The target is a plasmid stabilisation system protein from Neisseriaceae.

Target sequence: MYKIQFDPFYELELEQILISIITDYTMDYAQKIVQQLDQTIVQLQTFPKMYAVYADVPLYRKFTVAQKYTVFYTVDDEEQVITIVHIFPSMRDLPSLLN

Starting nanobody (VHH) binder, numbered sequentially along the chain: QVQLVESGGALVQPGGSLRLSCAASGFTGRIFAMRWYRQAPGKEREWVAAITGGISLPTYEDSVKGRFTISRDDARNTVYLQMNSLKPEDTAVYYCAATGPSDDDDDPDPYYYMHWGQGTQVTVSS

In silico complex, binder last:
């Protein structure tokens, strides 16, 4: 199984998203987002390439939770490591955020 | 080296309570997120609960919500799972997982690995 590691930017970006959700919506919705994230991320240990390469920045693969938040990750087959790099609200200009 | 050690698993009767602990050592700073998973015999490992690093948001799988409570003690690098109103369906090996900064302070691109404990057995039976 692949090891999972997290970029500190992902952790900070997730915190900002959760604060925004709690402020603008509900605690329950924030909890649902975390649940979907953690369930998806653990599956990557077995199926690291189950999600498509992101064509605009092919270093990344991506998945979306709740149709609103896009997670970008990389797979290193040699080291057998998955890195969760970013999470953003799904936006029109995602390539500029990956710079 | 990071180590996670679960404790508190036991045999209890239905309706009983247990408190699981997961003591973490070897992290060089505050643990970001701490999680509980469980695996029943012949089943896939499933997520049970998590508490986020920044805002300490507790999150639960639907079947345990209202019965289980996750909490953390940052001073002791320990996460707890208080389990009340236990059912036979809760019988499983319970695993702790955590992410956070570790002993790789020369790394120009620091990353936080998800670490796993060895598990503690919870059995709910008459």
């Amino acid at each position: 199984m692949y090891k999972i590691q997290f970029d500190p930017f992902y952790e900070l970006e997730l915190e900002q998203i959760l604060i925004s959700i709690i402020t603008d919506y509900t605690m329950d919705y924030a909890q649902k987002i975390v649940q979907q994230l953690d369930q998806t991320i653990v599956q990557l240990q077995t199926f690291p390439k189950m999600y498509a390469v992101y064509a605009d920045v092919p270093l990344y693969r991506k998945f979306t939770v709740a149709q609103k938040y896009t997670v970008f990750y990389t797979v290193d087959d040699e080291e057998q490591v998955i890195t969760i790099v970013h999470i953003f609200p799904s936006m029109r200009d995602l390539p500029s955020l990956l710079n | 080296q990071v180590q996670l050690v679960e404790s508190g698993g036991a045999l209890v009767q239905p309706g009983g309570s247990l408190r699981l602990s997961c003591a973490a050592s070897g992290f060089t700073g505050r643990i970001f997120a701490m999680r509980w998973y469980r695996q029943a015999p012949g089943k896939e490992r499933e997520w049970v609960a998590a508490i986020t690093g920044g805002i300490s948001l507790p999150t639960y799988e639907d079947s345990v919500k209202g019965r289980f409570t996750i909490s953390r003690d940052d001073a002791r690098n320990t996460v707890y799972l208080q389990m009340n109103s236990l059912k036979p369906e809760d019988t499983a090996v319970y695993y702790c997982a955590a992410t956070g900064p570790s002993d790789d302070d020369d790394d120009p691109d620091p990353y936080y690995y998800m670490h796993w404990g060895q598990g503690t057995q919870v059995t709910v039976s008459s």

All structures and outcomes here are computed predictions, not experimental measurements.

## Step 1: L57A

What happens when L57A shortens a side chain in the binder's CDR2 loop?

Prediction: The modelled interface deteriorates sharply, and the starting design stays. Leu57 rests against the target's helical residues Met27, Ala30 and Gln31, whereas the alanine variant cannot be placed reliably. A lone methyl group probably leaves too much of this patch uncovered.

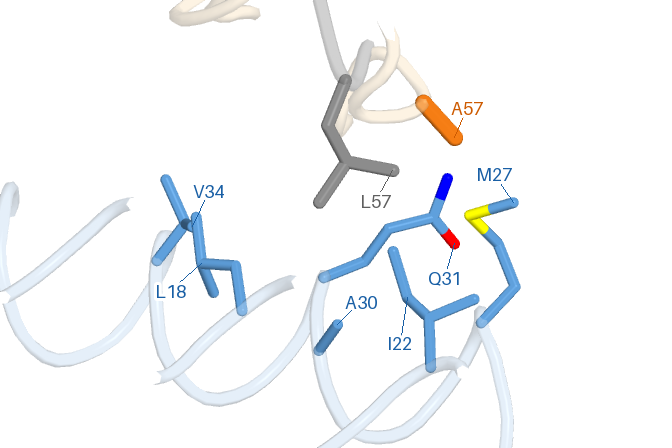
L57A laid onto the earlier pose, with the old side chain gray, the new one orange and target residues, including Met27, Ala30 and Gln31, blue. Dashes in these pictures mark polar contacts in a single prediction; the text counts only contacts that most of the models share.

## Step 2: L57I and M114T

How does the binder fare with L57I in CDR2 and M114T in CDR3?

Prediction: It is predicted to bind far worse, so neither swap is kept. Binder Met114 lies against target Ile4 and Phe6 and shares a backbone hydrogen bond with Ile4. The variant has no dependable pose. Both new side chains branch close to the backbone and may fit poorly, but their effects cannot be separated.

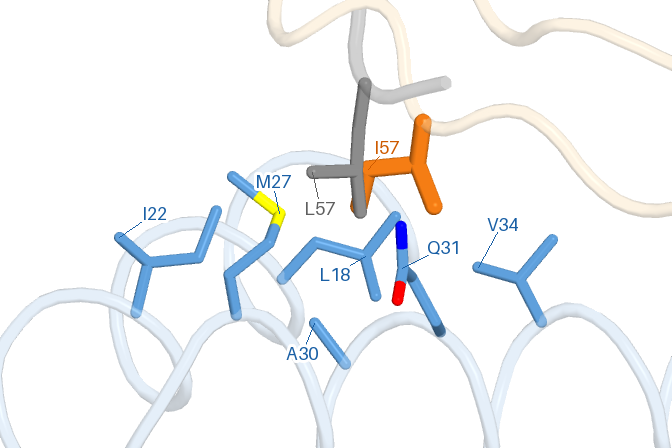
L57I beside target Leu18, Met27, Ala30 and Gln31.

## Step 3: Y111A and Y112G

What follows when Y111A and Y112G remove neighbouring rings from CDR3?

Prediction: A predicted loss follows, and both tyrosines stay. Binder Tyr111 covers target Gln5, Asp7 and Thr83, while Tyr112 touches target Pro8 and pairs its backbone with Phe6. The variant's placement is uncertain. Lost packing and the extra flexibility of glycine could both contribute.

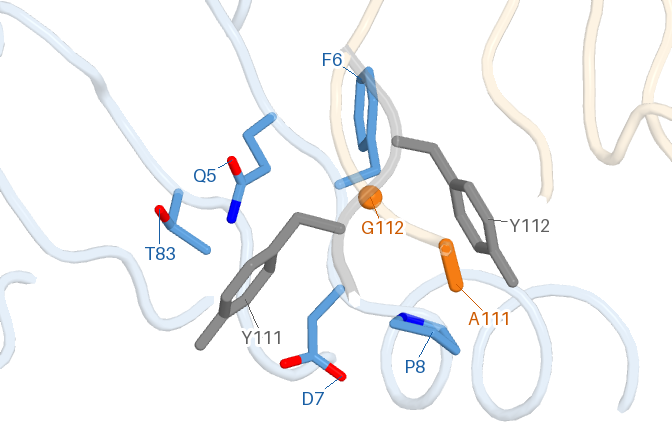
Y111A and Y112G with target Gln5, Phe6, Asp7, Pro8 and Thr83.

## Step 4: Y112S and Y113F

What do the CDR3 swaps Y112S and Y113F do together?

Prediction: The modelled interface fares about the same, and the pair is not adopted. Ser112 loses the contact with target Pro8 but keeps the backbone hydrogen bond to Phe6. Phe113, lacking a hydroxyl, gives up a hydrogen bond to target Gln5, yet still lies against Gln5 and Val81 and adds Lys3. Binder Met114 also stops packing against target Ile4. The backbone at position 112 may therefore matter more than its ring.

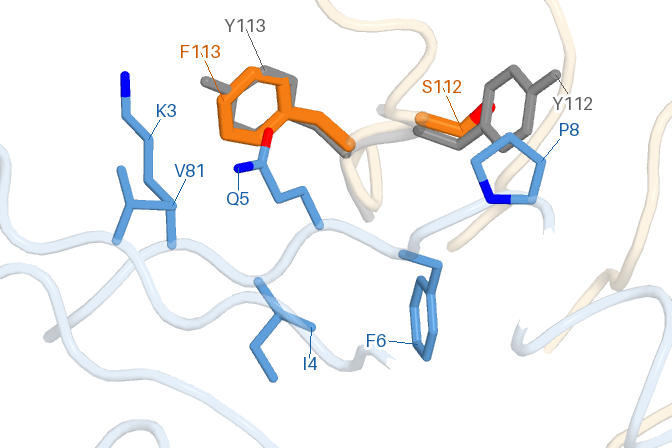
Y112S and Y113F near target Lys3, Gln5, Phe6, Pro8 and Val81.

## Step 5: R35N and P58N

What is the effect of R35N in CDR1 with P58N in CDR2?

Prediction: The predicted loss is large, and both swaps are dropped. Binder Arg35 forms a salt bridge with target Asp38, and the backbone of Pro58 hydrogen-bonds to target Gln31. No trustworthy pose emerges afterwards. Short, neutral asparagine cannot replace the charge pair, and removing proline may also loosen the loop.

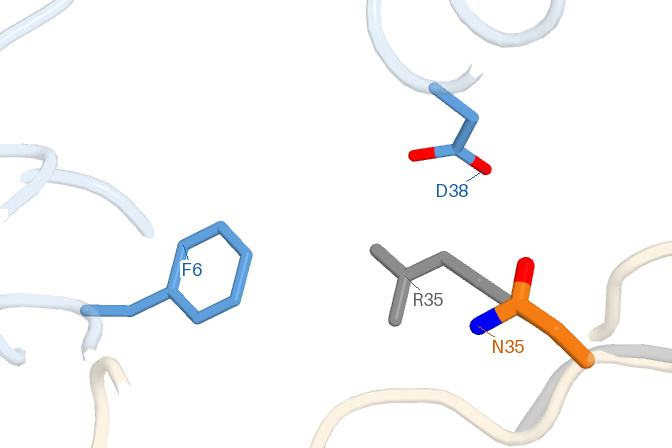
R35N laid onto the earlier pose, beside target Phe6 and Asp38.

## Step 6: L57Q and P58T

How does CDR2 respond to the polar pair L57Q and P58T?

Prediction: The modelled interface deteriorates greatly, leaving the best design so far unchanged. The variant's contacts cannot be assigned with confidence. Glutamine brings an amide where leucine meets target Met27 and Ala30, probably a poor match for these nonpolar groups, though the loss of Pro58 may matter as much.

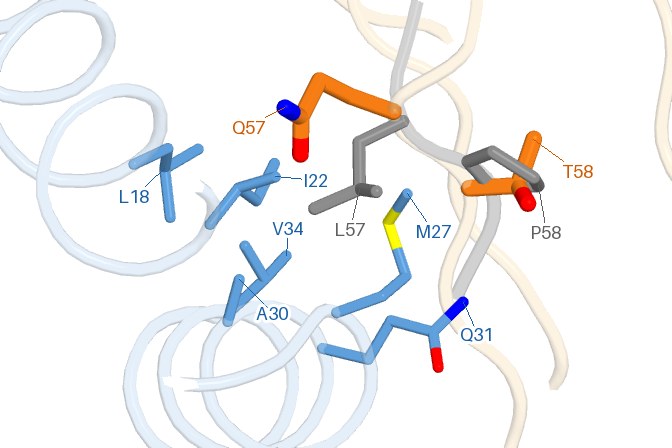
L57Q and P58T overlaid on the earlier pose, near target Met27, Ala30 and Gln31.

## Step 7: G100E and M114Y

What if G100E and M114Y add bulk to CDR3?

Prediction: This variant is predicted to bind far worse and is set aside. Binder Gly100 has no steady contact with the target, while Met114 fits against target Ile4 and Phe6. A rigid ring might crowd that site, or glutamate might disturb the loop, but without a reliable pose the cause stays open.

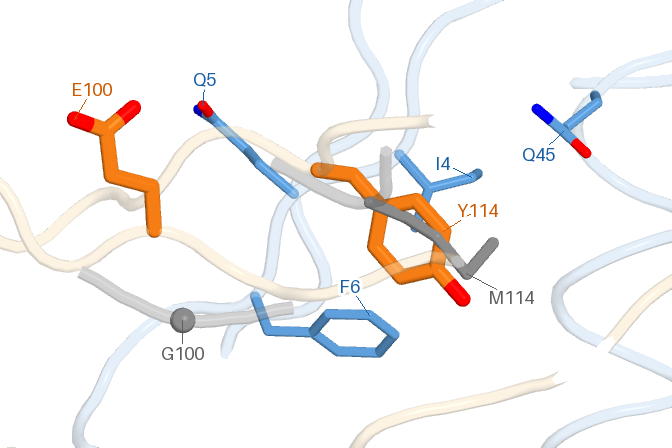
G100E and M114Y with target Ile4, Gln5, Phe6 and Gln45.

## Step 8: R35Q and G54H

What comes of combining R35Q in CDR1 with G54H in CDR2?

Prediction: A large predicted loss rules out the pair. The variant has no well-defined position on the target. Glutamine, like asparagine, lacks the charge that pairs binder Arg35 with target Asp38. Histidine also adds a ring where Gly54 only grazes target Glu15, so the lost charge is just one possible cause.

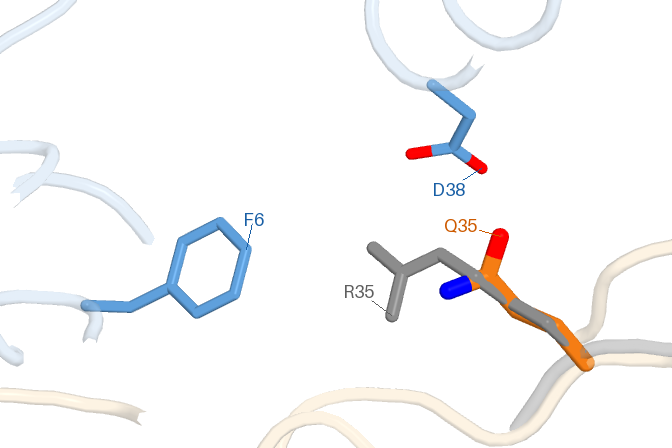
R35Q superimposed on the earlier pose, with target Phe6 and Asp38.

## Step 9: P58S

What does P58S in CDR2 do on its own?

Prediction: The modelled interface deteriorates severely, so proline stays. Its contact is a backbone hydrogen bond to target Gln31, which serine could in principle also make, yet the variant cannot be positioned confidently. The contacts do not explain this result. Proline's constrained backbone may help hold CDR2 in shape.

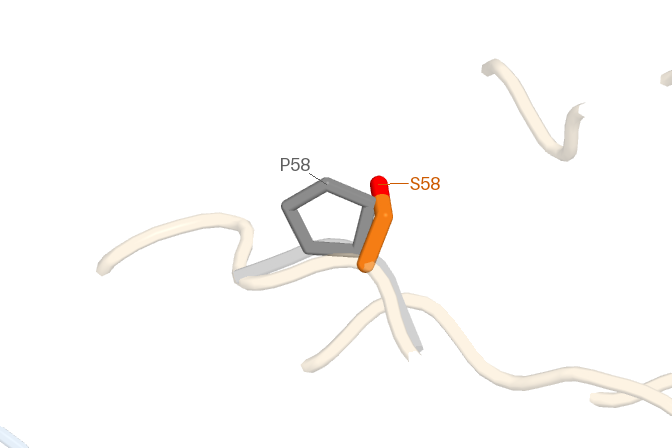
P58S, with no target residue close enough to be drawn.

## Step 10: T59I and Y111L

How do the aliphatic swaps T59I in CDR2 and Y111L in CDR3 fare?

Prediction: The design is predicted to bind worse, and neither is retained. Binder Thr59 sits against target Gln31 and Val34, and Tyr111 against target Gln5, Asp7 and Thr83. The new contacts are uncertain. Leucine may cover that polar surface less well than a broad tyrosine ring, although isoleucine could share the blame.

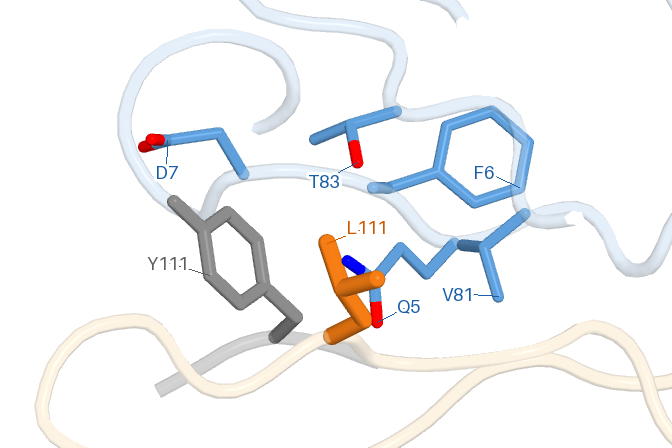
Y111L laid onto the earlier pose, near target Gln5, Asp7 and Thr83.

## Step 11: L57F and P110R

What happens with L57F in CDR2 and P110R in CDR3?

Prediction: The modelled interface improves, and this becomes the best design so far. Phe57 keeps target Met27 and Ala30 and reaches Ile22 in place of Gln31. Arg110 only brushes target Asp7 and Pro8, much as proline brushes Pro8. Binder Tyr37 gains a hydrogen bond to the backbone of target Asp38, while Pro58 loses its bond to target Gln31. The nonpolar patch appears to accept a ring, but neither swap can be credited alone.

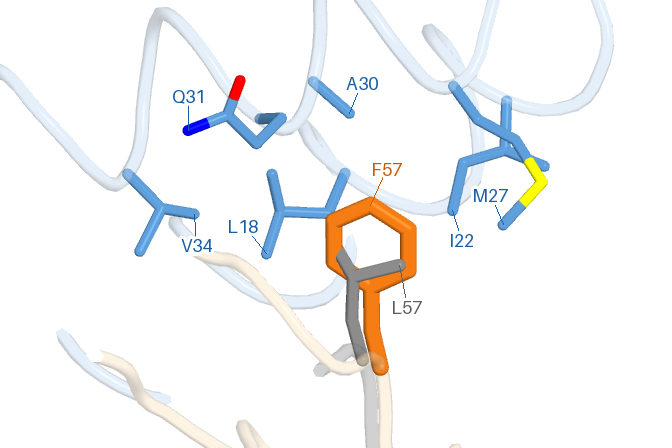
L57F among target Ile22, Met27, Ala30 and Gln31.

## Step 12: M114E

What is the effect of placing a charge in CDR3 with M114E?

Prediction: The result is a large predicted loss, and Met114 remains. The glutamate variant yields no convincing pose. Methionine lies against the hydrophobic target residues Ile4 and Phe6, where a carboxylate would probably have to shed water with little compensation.

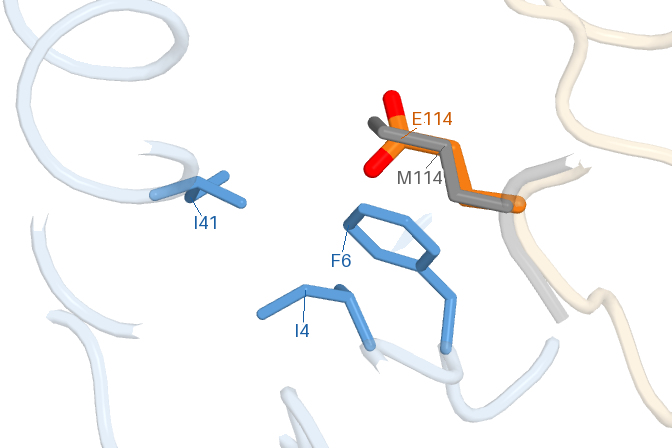
M114E overlaid on the earlier pose, beside target Ile4, Phe6 and Ile41.

## Step 13: F57L and Y113R

What if F57L restores leucine in CDR2 while Y113R puts arginine in CDR3?

Prediction: The design is predicted to bind far better, and both swaps carry forward alongside Arg110. Leu57 gives up target Ile22 and contacts Leu18, Met27, Ala30 and Gln31. Arg113 lies along target Lys3 and Gln5, as tyrosine does in the preceding best design, and adds a hydrogen bond to Gln5. Its long, flexible side chain may let it do so despite the like charge of Lys3.

Elsewhere, binder Pro58 regains its hydrogen bond to target Gln31, and binder Asp62 gains one to Gln35. The binder loses the Tyr37 bond to target Asp38, a Lys65 salt bridge to target Asp28 and Trp116 packing against target Val42. With so much changing, each swap's share is unknown.

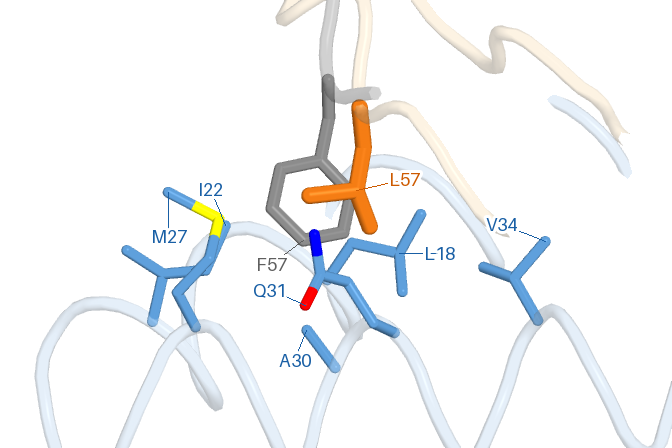
F57L among target Leu18, Ile22, Met27, Ala30 and Gln31.

## Step 14: G54S

How does adding a small hydroxyl side chain to CDR2 through G54S affect the design?

Prediction: It brings a predicted gain, and Ser54 joins the best design so far. Serine keeps glycine's backbone hydrogen bond to target Glu15 and also bonds to it through the side chain. Binder Phe32 now packs against Glu15 too, and binder Thr99 gains a hydrogen bond to target Glu11. The gain belongs to this swap alone, plausibly because a compact donor suits the carboxylate without crowding the helix.

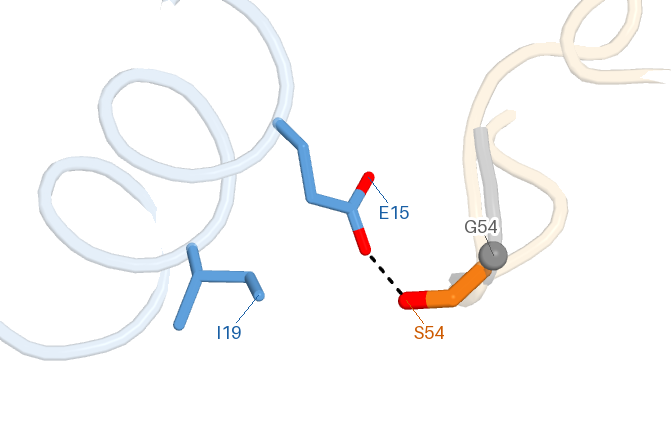
G54S beside target Glu15 and Ile19.

## Step 15: Y111P and M114T

What follows from Y111P and M114T, both in CDR3?

Prediction: The modelled interface deteriorates sharply, and the pair is discarded. Tyr111 covers target Gln5, Phe6, Asp7 and Thr83, whereas proline makes no lasting contact. Thr114 merely skims target Phe6 and Pro8, without methionine's backbone bond to Ile4. The binder shifts, and its Arg35 trades the salt bridge with target Asp38 for one with Glu11. This suggests that the grip of CDR3 on the target strand helps orient the whole binder.

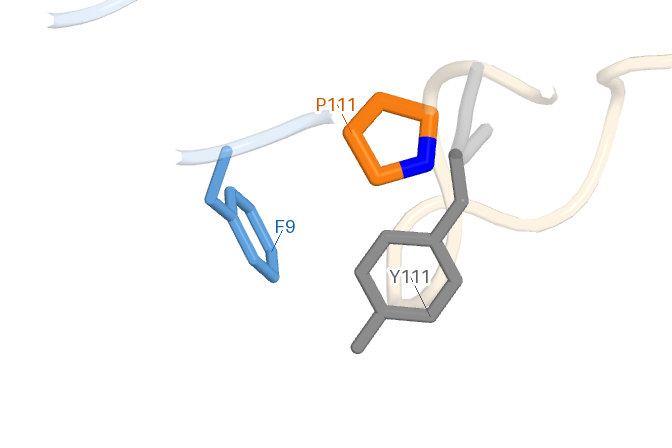
Y111P with the old binder laid onto the new pose, near target Phe9.

## Step 16: S54G and Y111P

What happens when Y111P in CDR3 is paired with S54G in CDR2?

Prediction: The variant is predicted to bind far worse, so neither swap is taken up. No reliable pose is found. Glycine removes the hydroxyl that bonds to target Glu15, undoing the gain of step 14. Proline removes the aromatic ring at position 111 and may also bend CDR3 away from the target strand.

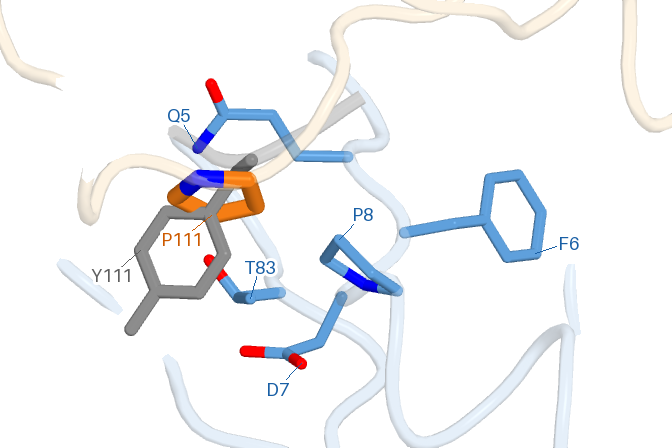
Y111P with target Gln5, Phe6, Asp7, Pro8 and Thr83.

## Step 17: T52Y and P58K

How does CDR2 take the longer side chains of T52Y and P58K?

Prediction: There is a large predicted loss, and the best design so far stands. Thr52 lightly touches target Leu14, Leu18 and Val34, while Tyr52 packs against Leu14 and Val34 and hydrogen-bonds to Asp38. Lys58 keeps the backbone bond to target Gln31, and binder Ile55 gains contact with Ile19. However, target Glu15 loses its packing with Phe32 and its bond to the Ser54 backbone, and target Glu11 loses its bond to Thr99. New local contacts apparently fail to offset disturbances nearby, which either swap could cause.

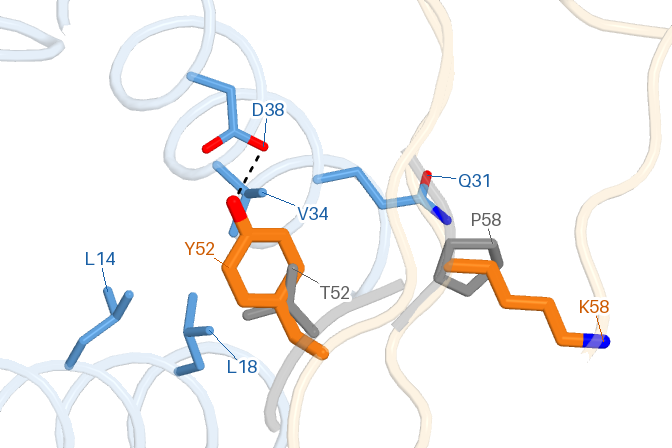
T52Y and P58K with target Leu14, Leu18, Gln31, Val34 and Asp38.

## Step 18: L57D and R113Y

What results from L57D in CDR2 together with R113Y in CDR3?

Prediction: The modelled interface deteriorates greatly, and both swaps are dropped. The variant's placement is too uncertain to read contacts from. Aspartate is short and charged, probably a poor substitute for leucine against target Leu18, Met27 and Ala30. Removing Arg113, which hydrogen-bonds to target Gln5, may add to the loss.

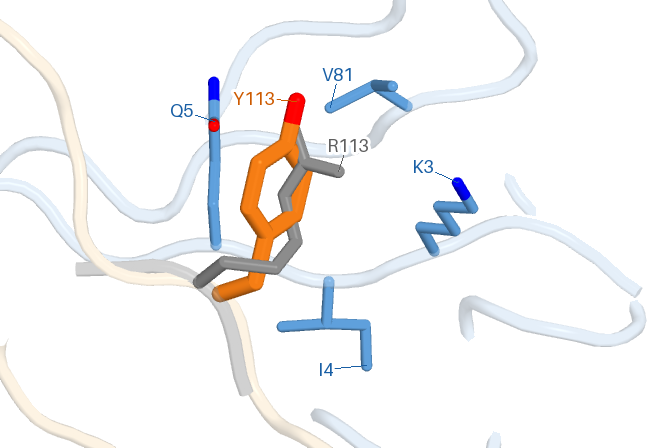
R113Y near target Lys3, Ile4, Gln5 and Val81.

## What the target wants from a binder

The best design overall comes from step 14. It differs from the start by G54S, P110R and Y113R, has a confidently modelled interface and is predicted to bind far better.

Final sequence: QVQLVESGGALVQPGGSLRLSCAASGFTGRIFAMRWYRQAPGKEREWVAAITGSISLPTYEDSVKGRFTISRDDARNTVYLQMNSLKPEDTAVYYCAATGPSDDDDDPDRYYRMHWGQGTQVTVSS

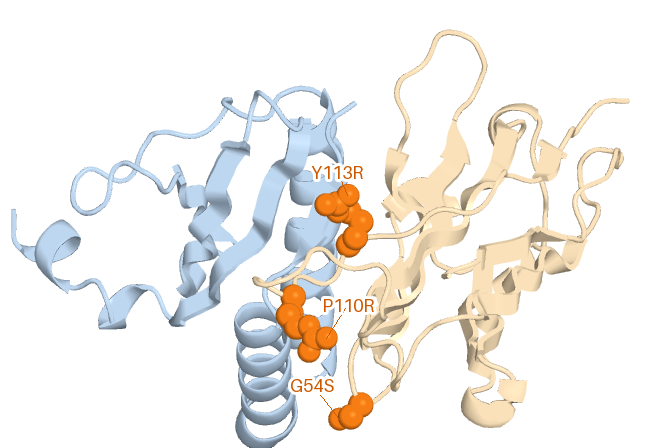
The whole final complex, with the target pale blue, the binder pale orange and the side chains that differ from the start as orange spheres.

Along the target's strand, the predictions favor a CDR3 whose backbone at positions 112 and 114 pairs with target Phe6 and Ile4. They favor a broad ring at 111 and a flexible, nonpolar methionine at 114, while the ring at 112 seems less important. Arginines at 110 and 113 both accompany predicted gains, though neither is tested alone and only Arg113 makes substantial contact.

On the target's helices, the predictions favor a sizeable hydrophobic side chain at binder position 57, leucine in the best design, followed by proline at 58. They also favor a small hydrogen-bond donor at 54 facing target Glu15 and, on the evidence of paired swaps, a positive charge at 35 facing target Asp38. Binder Phe32, Tyr37 and Trp47 supply further packing, but no alternatives are tried there.

The clearest things to avoid, each a large predicted loss by itself, are alanine at 57, serine at 58 and glutamate at 114. Paired swaps also argue, less directly, against polar side chains at 57, bulky ones at 52 or 54, and removing the aromatic ring at 111.